Changing a minibinder one residue at a time against a SpoVT-AbrB domain-containing protein

The surface covered by this binder was a patch of helices and loops on a SpoVT-AbrB domain-containing protein from Bacillota. It combined hydrophobic side chains, a stretch of exposed backbone and several acidic residues. The binder was a helical miniprotein of 94 residues.

Target sequence: MEKRIAKIIVGAAGGTAGNGSKTYKISIPSAWIKEIGIDEKQREVELTFDGENIILSRLTTMTEFAEQKLALGHDVRAIRYYDEQKLCTLINVDFTDKTLKAENYTDHLIKTAFGKNALPTWSDLEAFLEERCIPRSRAGLREYLEAIGVEEYDPVEIIKKTQGRMAEDQQWLEMEVLG

Starting binder sequence: GGEGDLLTKEQLEEIIRRFREEARRRGLSPEDQRRFDRFVNRLARQAGVGTSNPMSMDELEELVRDLAEEILPRILEKNPDMLETLLEIVREVR

Backbone model:
């Protein structure tokens, strides 16, 4: 682990931008950029804020995301969202640190899990999975859960039993534990 | 549509609030209300607000139309003016 004290460069947002708008920049050691494999010709990175820390990361592929999280010993799963036999969205999910990466395989956005949302959060995943389950407010919910062998309302456990199938469409989910 | 007219989080929240008000005005059955809630929730999840590639307001109108036709066909049959009312709400907020 290497450490460095650095200064944030504070600037004004140009023009007459809103009250007190400022920009914040920091120089990153070039050796660290090279070490993590950021290409000087493709300069986009992912910034992750966890409430305390800002983490800068190289953009990873779906496969790289899953491999890196598995190497940490995390609970990593693939969720595949289908319309009949056509894959619409692949979601690689780290259940240990509650991160995910998703990729669409169709341009039919309403058949995808996250549509135009290229950076879905854990909350987005929870909302999507719950949408594929019996509603929490449904009359007879307890009896339903008992019938499928699920002790309490948990979309992941419900989907393991139902594949998220609903009468309204031909969509369904497959979940695979990776590793 | 216009490239400079990107959907904000505040705009989406206002649109959803007004969509829910419209559904309340129409007095949907419990089953229709559940479908309407699914429509609204999916719209919110798929709009991409707060990302590096937010949806334009024109793209939002297309998404609203597509989702309503996919999720709400029974409601639209019973309320033939409802889709246009929802689209007018989007246009008023933009």
């Amino acid at each position: 682990m290497e450490k460095r004290i650095a200064k944030i460069i504070v600037g004004a947002a140009g023009g007459t931008a809103g009250n007190g708008s400022k920009t914040y920049k920091i120089s990153i050691p070039s050796a660290w950029i090279k070490e993590i494999g950021i290409d000087e010709k493709q300069r986009e990175v992912e910034l992750t804020f966890d409430g305390e820390n800002i983490i800068l990361s190289r953009l990873t592929t779906m496969t790289e995301f899953a491999e890196q999280k598995l190497a940490l010993g995390h609970d990593v799963r693939a969720i595949r969202y289908y319309d009949e036999q056509k894959l619409c969205t692949l979601i690689n999910v780290d259940f240990t640190d509650k991160t995910l990466k998703a990729e669409n395989y169709t341009d039919h956005l309403i058949k995808t899990a996250f549509g135009k949302n290229a950076l879905p959060t854990w909350s987005d995943l929870e909302a999507f999975l719950e949408e594929r389950c019996i509603p929490r407010s449904r009359a007879g919910l307890r009896e339903y859960l008992e019938a499928i062998g699920v002790e309490e309302y948990d979309p992941v456990e419900i989907i393991k039993k139902t594949q998220g199938r609903m009468a309204e469409d031909q969509q369904w989910l497959e979940m695979e534990v990776l590793g | 549509g216009g490239e400079g007219d990107l959907l904000t989080k505040e705009q989406l929240e206002e649109i959803i609030r007004r969509f829910r008000e419209e559904a309340r005005r129409r007095g949907l059955s419990p089953e229709d209300q559940r479908r309407f809630d699914r429509f609204v929730n999916r719209l919110a999840r798929q709009a991409g607000v707060g990302t590096s590639n937010p949806m334009s307001m024109d793209e939002l109108e297309e998404l609203v139309r597509d989702l309503a036709e996919e999720i709400l066909p029974r409601i639209l049959e019973k309320n033939p003016d409802m889709l246009e009312t929802l689209l007018e709400i989007v246009r008023e907020v933009r």

All structures and outcomes were computed rather than measured, with effects on binding judged from the interfaces of modelled complexes.

On the target, L109 and I110 lay in a helix leading into a loop from T112 to L119. Another helix supplied F128 and E131, and a further loop carried E168. The starting binder met this surface mainly with its second helix. Binder R35 formed a salt bridge with target E168, while binder R38, R42 and R45 gathered around target E131, and binder Q46 lay against the first loop. Farther along the binder, M55 and E59 met target K116, and L67 and E70 rested on target I110.

Grafting Q46L onto the starting design improved its predicted grip on the target. The glutamine, in the binder's second helix, had hydrogen-bonded to the backbone of target L109 and T112 while lying against F114 and G115. Leucine gave up those side-chain bonds, kept the packing and added contact with target I110. The main-chain hydrogen bond to target K116 survived. Elsewhere, binder T51 came against target N117, and binder E70 left I110. A polar group must shed water to bond within an interface, so a nonpolar side chain may have been the better bargain among these hydrophobic neighbours. Q46L was carried forward.

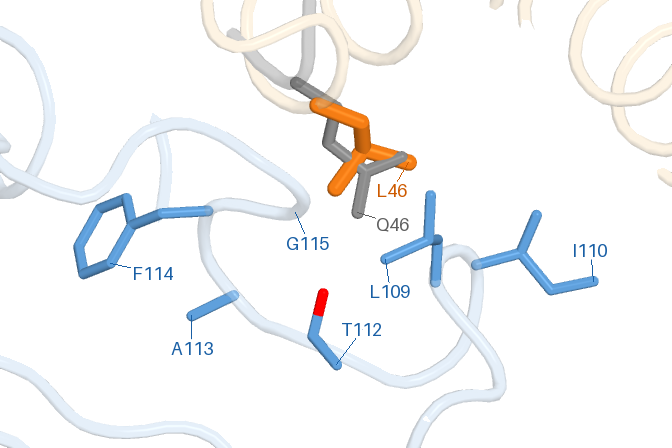
Q46L, with the old side chain in gray, the new one in orange, and target L109, I110, T112, A113, F114 and G115 in blue. These views use one predicted model apiece and draw its polar contacts as dashes; the text follows the consensus of the predictions, so the two can differ.

According to the prediction, L46Y made the binder worse at holding the target than the best design so far. Tyrosine kept leucine's packing partners, added target L109 and hydrogen-bonded to the backbone of target L109, I110 and T112. However, the main-chain bond to target K116 disappeared, as did the contact between binder T51 and target N117. The larger ring probably shifted the binder against the loop, at a cost that its new contacts did not repay. Leucine stayed.

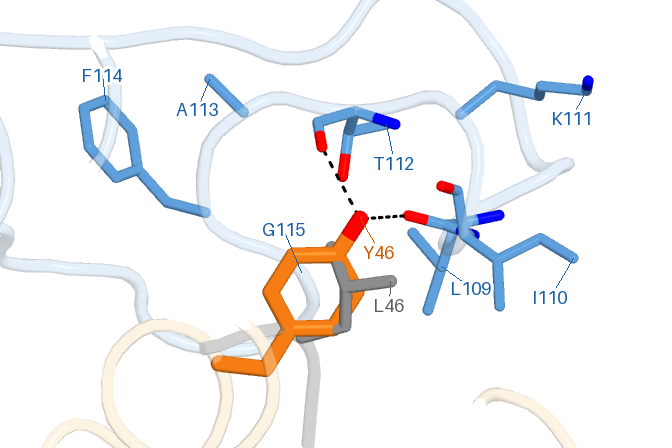
L46Y beside the target stretch from L109 to G115.

In the P30A variant, the modelled interaction with the target was about as strong as before. Neither proline nor alanine made a lasting target contact from this position early in the second helix. Replacing a proline can alter how a helix begins, but any such effect apparently did not reach the interface. The change was not kept.

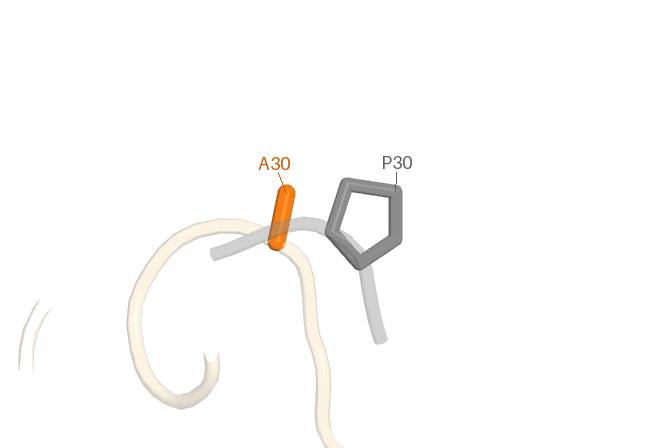
P30A, with no target residue near enough to be drawn.

The binder was next altered by A47S, and its predicted grip stayed much as it was. Alanine, at the end of the second helix, only grazed target K116, and serine did the same, its hydroxyl finding no bonding partner on the target. Binder E70 regained contact with target I110 without evident benefit. Alanine was retained.

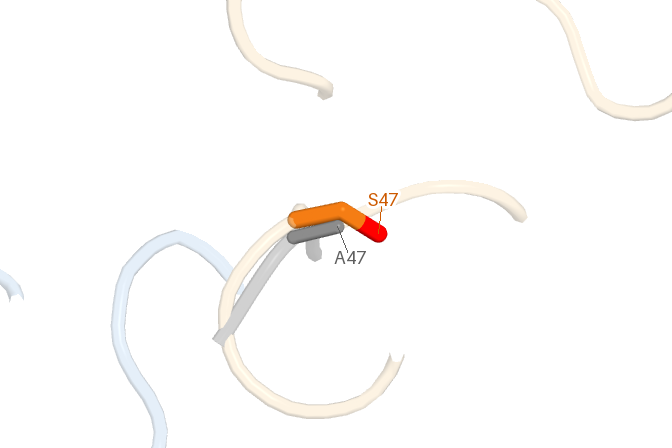
A47S, with no target residue within drawing range.

The binder bearing R42V was predicted to engage the target less tightly than the best design so far. From the second helix, R42 had lain against target E131 and formed a salt bridge with it, although it also sat near the positive charge of target R132. The short, uncharged valine made no lasting contact, and binder R45 lost its own salt bridge to E131 as well. Losing this charge pairing seems to have outweighed any relief from repulsion, so arginine stayed.

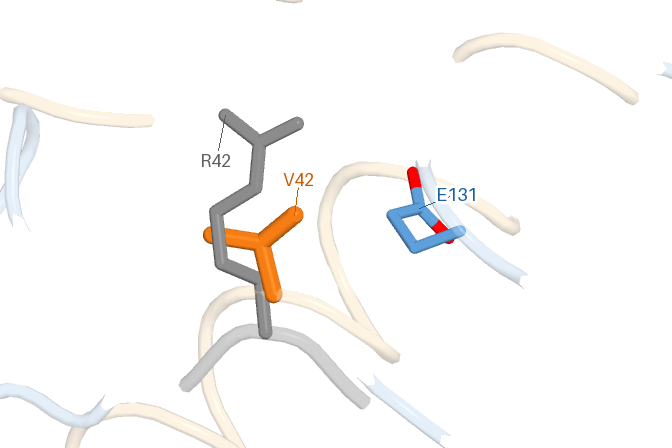
R42V next to target E131.

Introducing R38H into the best design so far loosened its computed hold on the target. In that design R38, one helical turn from R42, rested on target E131 and formed a salt bridge with target E168. Histidine still touched E131 but lost the bridge. It is shorter than arginine and mostly uncharged at neutral pH, which suggests that this position needed reach, positive charge or both. The change was dropped.

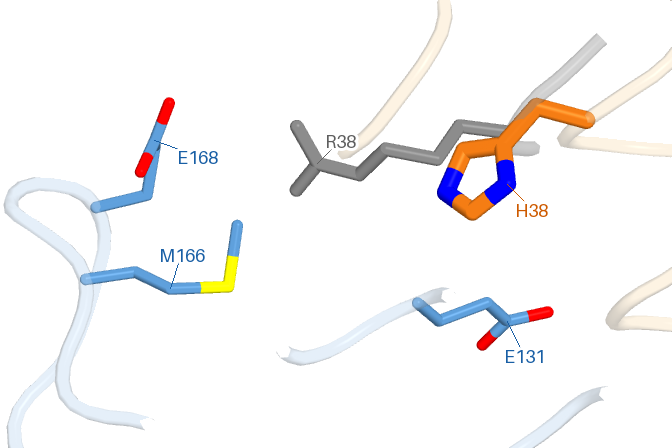
R38H with target E131, M166 and E168.

By the prediction, S52P made the binder better at holding the target. Serine, in the loop after the binder's second helix, had no lasting target contact, and proline only brushed target L119. So light a touch hardly explains the gain. Proline restricts the backbone, and it may have steadied the loop in a shape suited to the target. S52P joined Q46L in the best design so far.

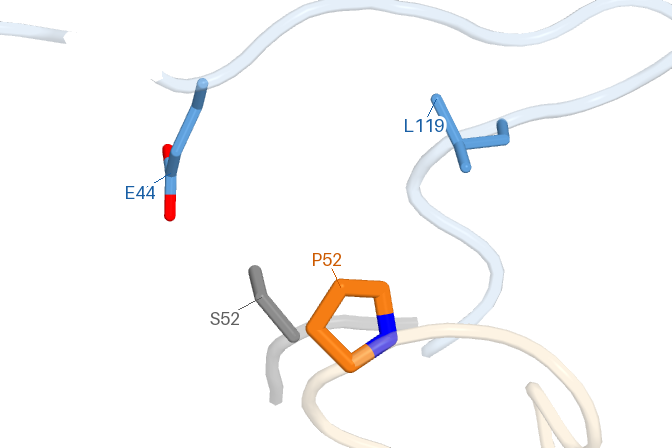
S52P with target E44 and L119.

In the E88R variant, the predicted strength of the interaction was essentially preserved. The change reversed a charge in the binder's fourth helix, where neither side chain engaged the target. Extra positive charge apparently offered nothing without an acidic target residue within reach. Glutamate was kept.

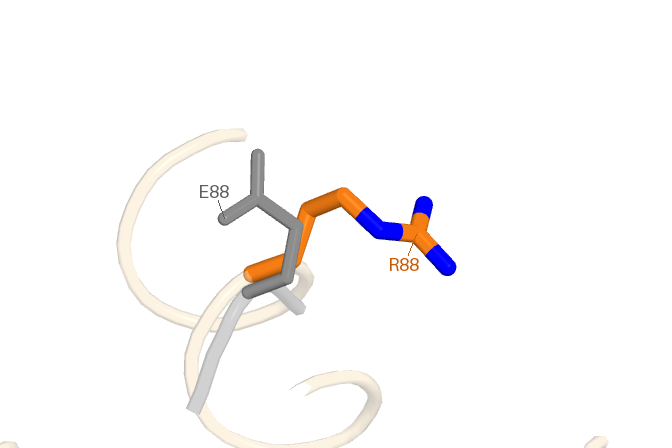
E88R, with no target residue close enough to appear.

When the binder was altered by M55Y, its modelled grip became far looser. Methionine, in the loop before the third helix, had lain against target L109 and K116. Tyrosine kept only the K116 contact, and binder R42 lost a hydrogen bond that it made to the backbone of target I110 in the best design so far. A rigid aromatic ring may have fitted poorly where a flexible chain could adapt, disturbing how the binder sat. The variant was set aside.

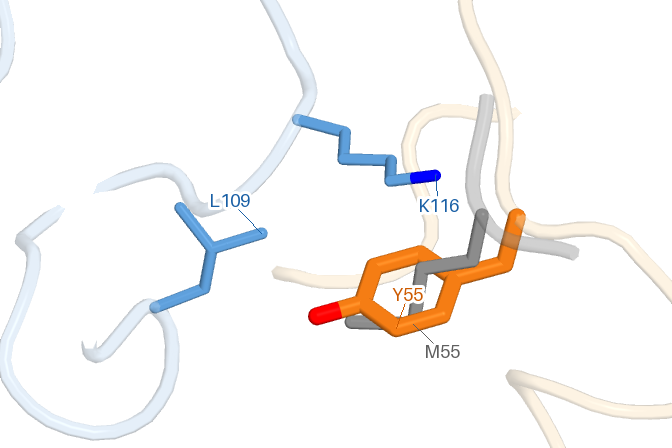
M55Y beside target L109 and K116.

The binder bearing G48T was expected to engage the target far less tightly than the best design so far. Glycine, just past the end of the second helix, had only skimmed target K116 and N117. Threonine pressed against both, but the main-chain hydrogen bond between binder L46 and target K116 was lost. Glycine takes up little room and allows backbone angles that are especially difficult for a branched residue like threonine, and either property could have mattered here. Glycine remained.

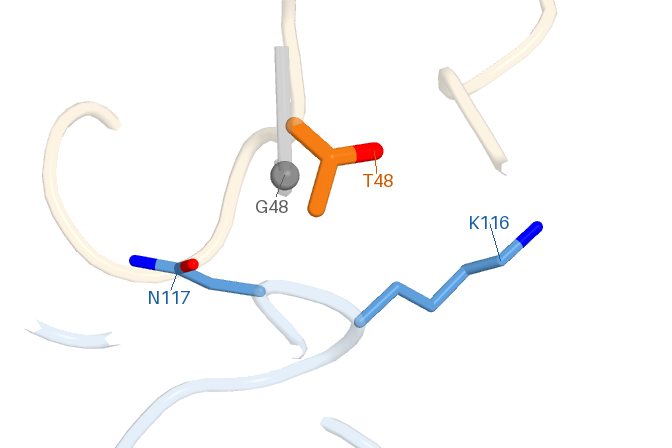
G48T beside target K116 and N117.

Grafting R35H onto the best design so far left its predicted grip about the same. Although R35, in the second helix, had formed a salt bridge with target E168 in the starting model, it made only glancing contact by this stage, as did histidine. The same substitution had been costly at position 38, where it removed a salt bridge, so the two arginines were probably not equally important. R35H was not carried forward.

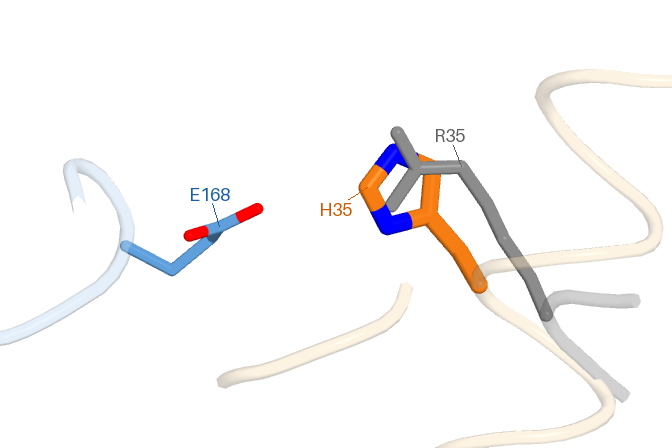
R35H near target E168.

According to the model, G48N made the binder far worse at holding the target. Where glycine had lightly touched target K116 and N117, asparagine lay against both and hydrogen-bonded to the K116 backbone, while binder T51 lost its contact with N117. This time the main-chain bond from binder L46 survived, so its loss could not account for both results at position 48. A need for glycine's small size or backbone freedom was the likelier common cause, and glycine was again retained.

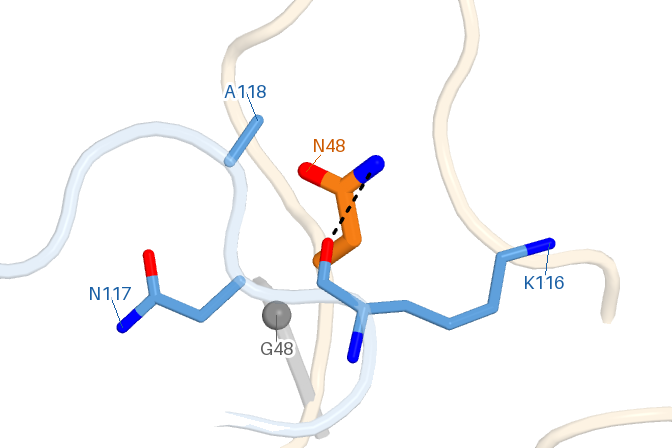
G48N with target K116, N117 and A118.

In the K78N variant, the computed interaction with the target was about as strong as in the best design so far. Lysine, late in the binder's third helix, had no persistent target contact, and asparagine made none either. Neither length nor charge seemed to matter to the interface here, and the change was left out.

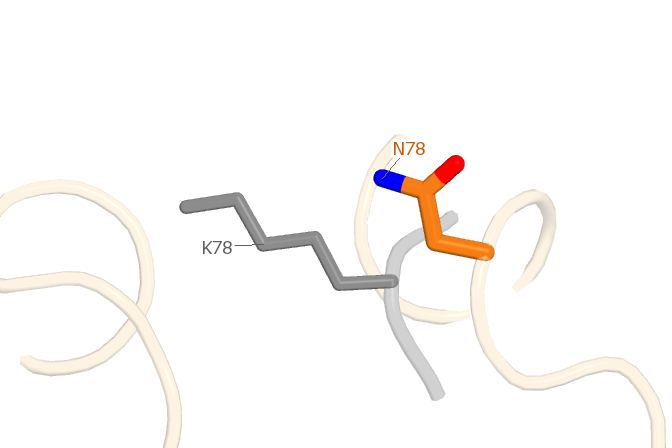
K78N, with no target residue near enough to show.

The binder was then altered by M55A, which kept its predicted grip roughly as it was. Alanine lost methionine's contact with target L109 and only grazed K116. Meanwhile, binder L63 came against target L109, binder L46 against I110, and binder P52 against L119, perhaps making up the difference. Taken with M55Y, this suggested that the position tolerated a smaller side chain much more readily than a bulky ring. With no clear gain, methionine stayed.

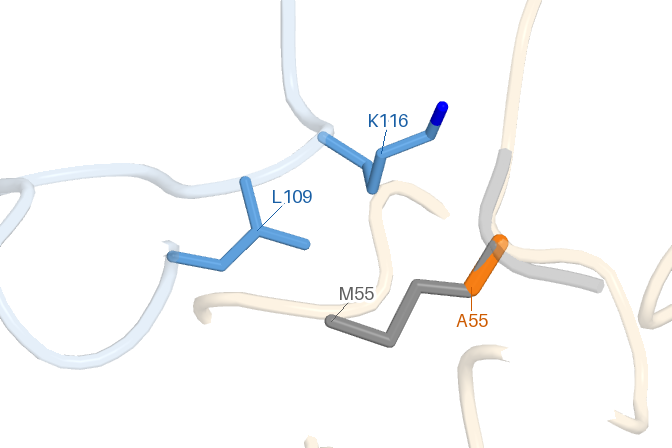
M55A beside target L109 and K116.

The binder bearing L63I was predicted to engage the target more tightly than the best design so far. Leucine, in the third helix, had made no lasting target contact, whereas isoleucine settled against target L109 and I110. Binder L46 also touched I110, a contact that came and went between models, and binder R42 lay near the like charge of target R132. Isoleucine is the same size as leucine but branches closer to the backbone, so the gain probably came from a shape better matched to this hydrophobic patch. L63I was kept.

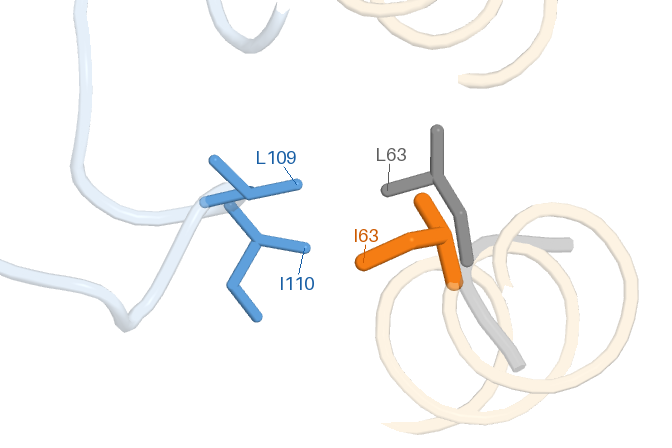
L63I against target L109 and I110.

The best design overall carried Q46L, S52P and L63I. Its predicted binding was far better than that of the starting design, and its interface was modelled with confidence.

Final binder sequence: GGEGDLLTKEQLEEIIRRFREEARRRGLSPEDQRRFDRFVNRLARLAGVGTPNPMSMDELEEIVRDLAEEILPRILEKNPDMLETLLEIVREVR

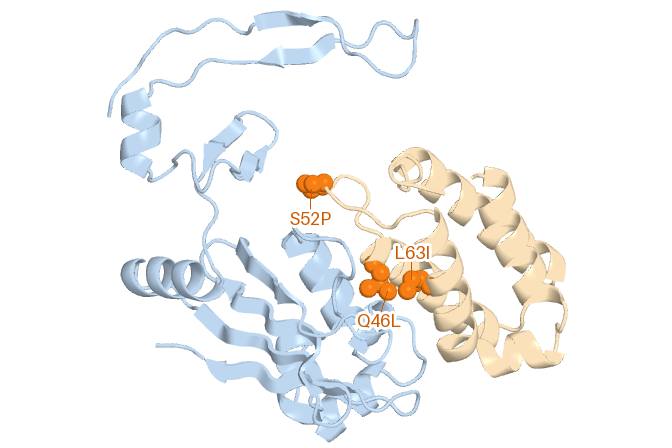
The whole final complex, with the target in pale blue, the binder in pale orange and the side chains changed by Q46L, S52P and L63I as orange spheres.

Against this target, the predictions favor a binder that covers the hydrophobic patch with medium-sized aliphatic side chains. Leucine at binder position 46 lay on target I110, F114 and G115 while keeping its main-chain bond to K116, and it did better than glutamine or tyrosine. Isoleucine at 63 covered target L109 and I110, with binder L67 alongside. For the acidic part of the site, the predictions favor arginine at 38 and 42, paired with target E131 and, from 38, with E168. Binder R45 bridged to target E131 and lay on F114 and F128, and binder E59 paired with target K116, although neither position was varied.

In the binder's loop, the predictions favor glycine at 48, proline at 52 and either methionine or alanine at 55. They argue against threonine or asparagine at 48, tyrosine at 46 or 55, and shorter, uncharged replacements for the arginines at 38 and 42. The changes tried at 30, 35, 47, 78 and 88, where the binder touched the target lightly or not at all, made little predicted difference.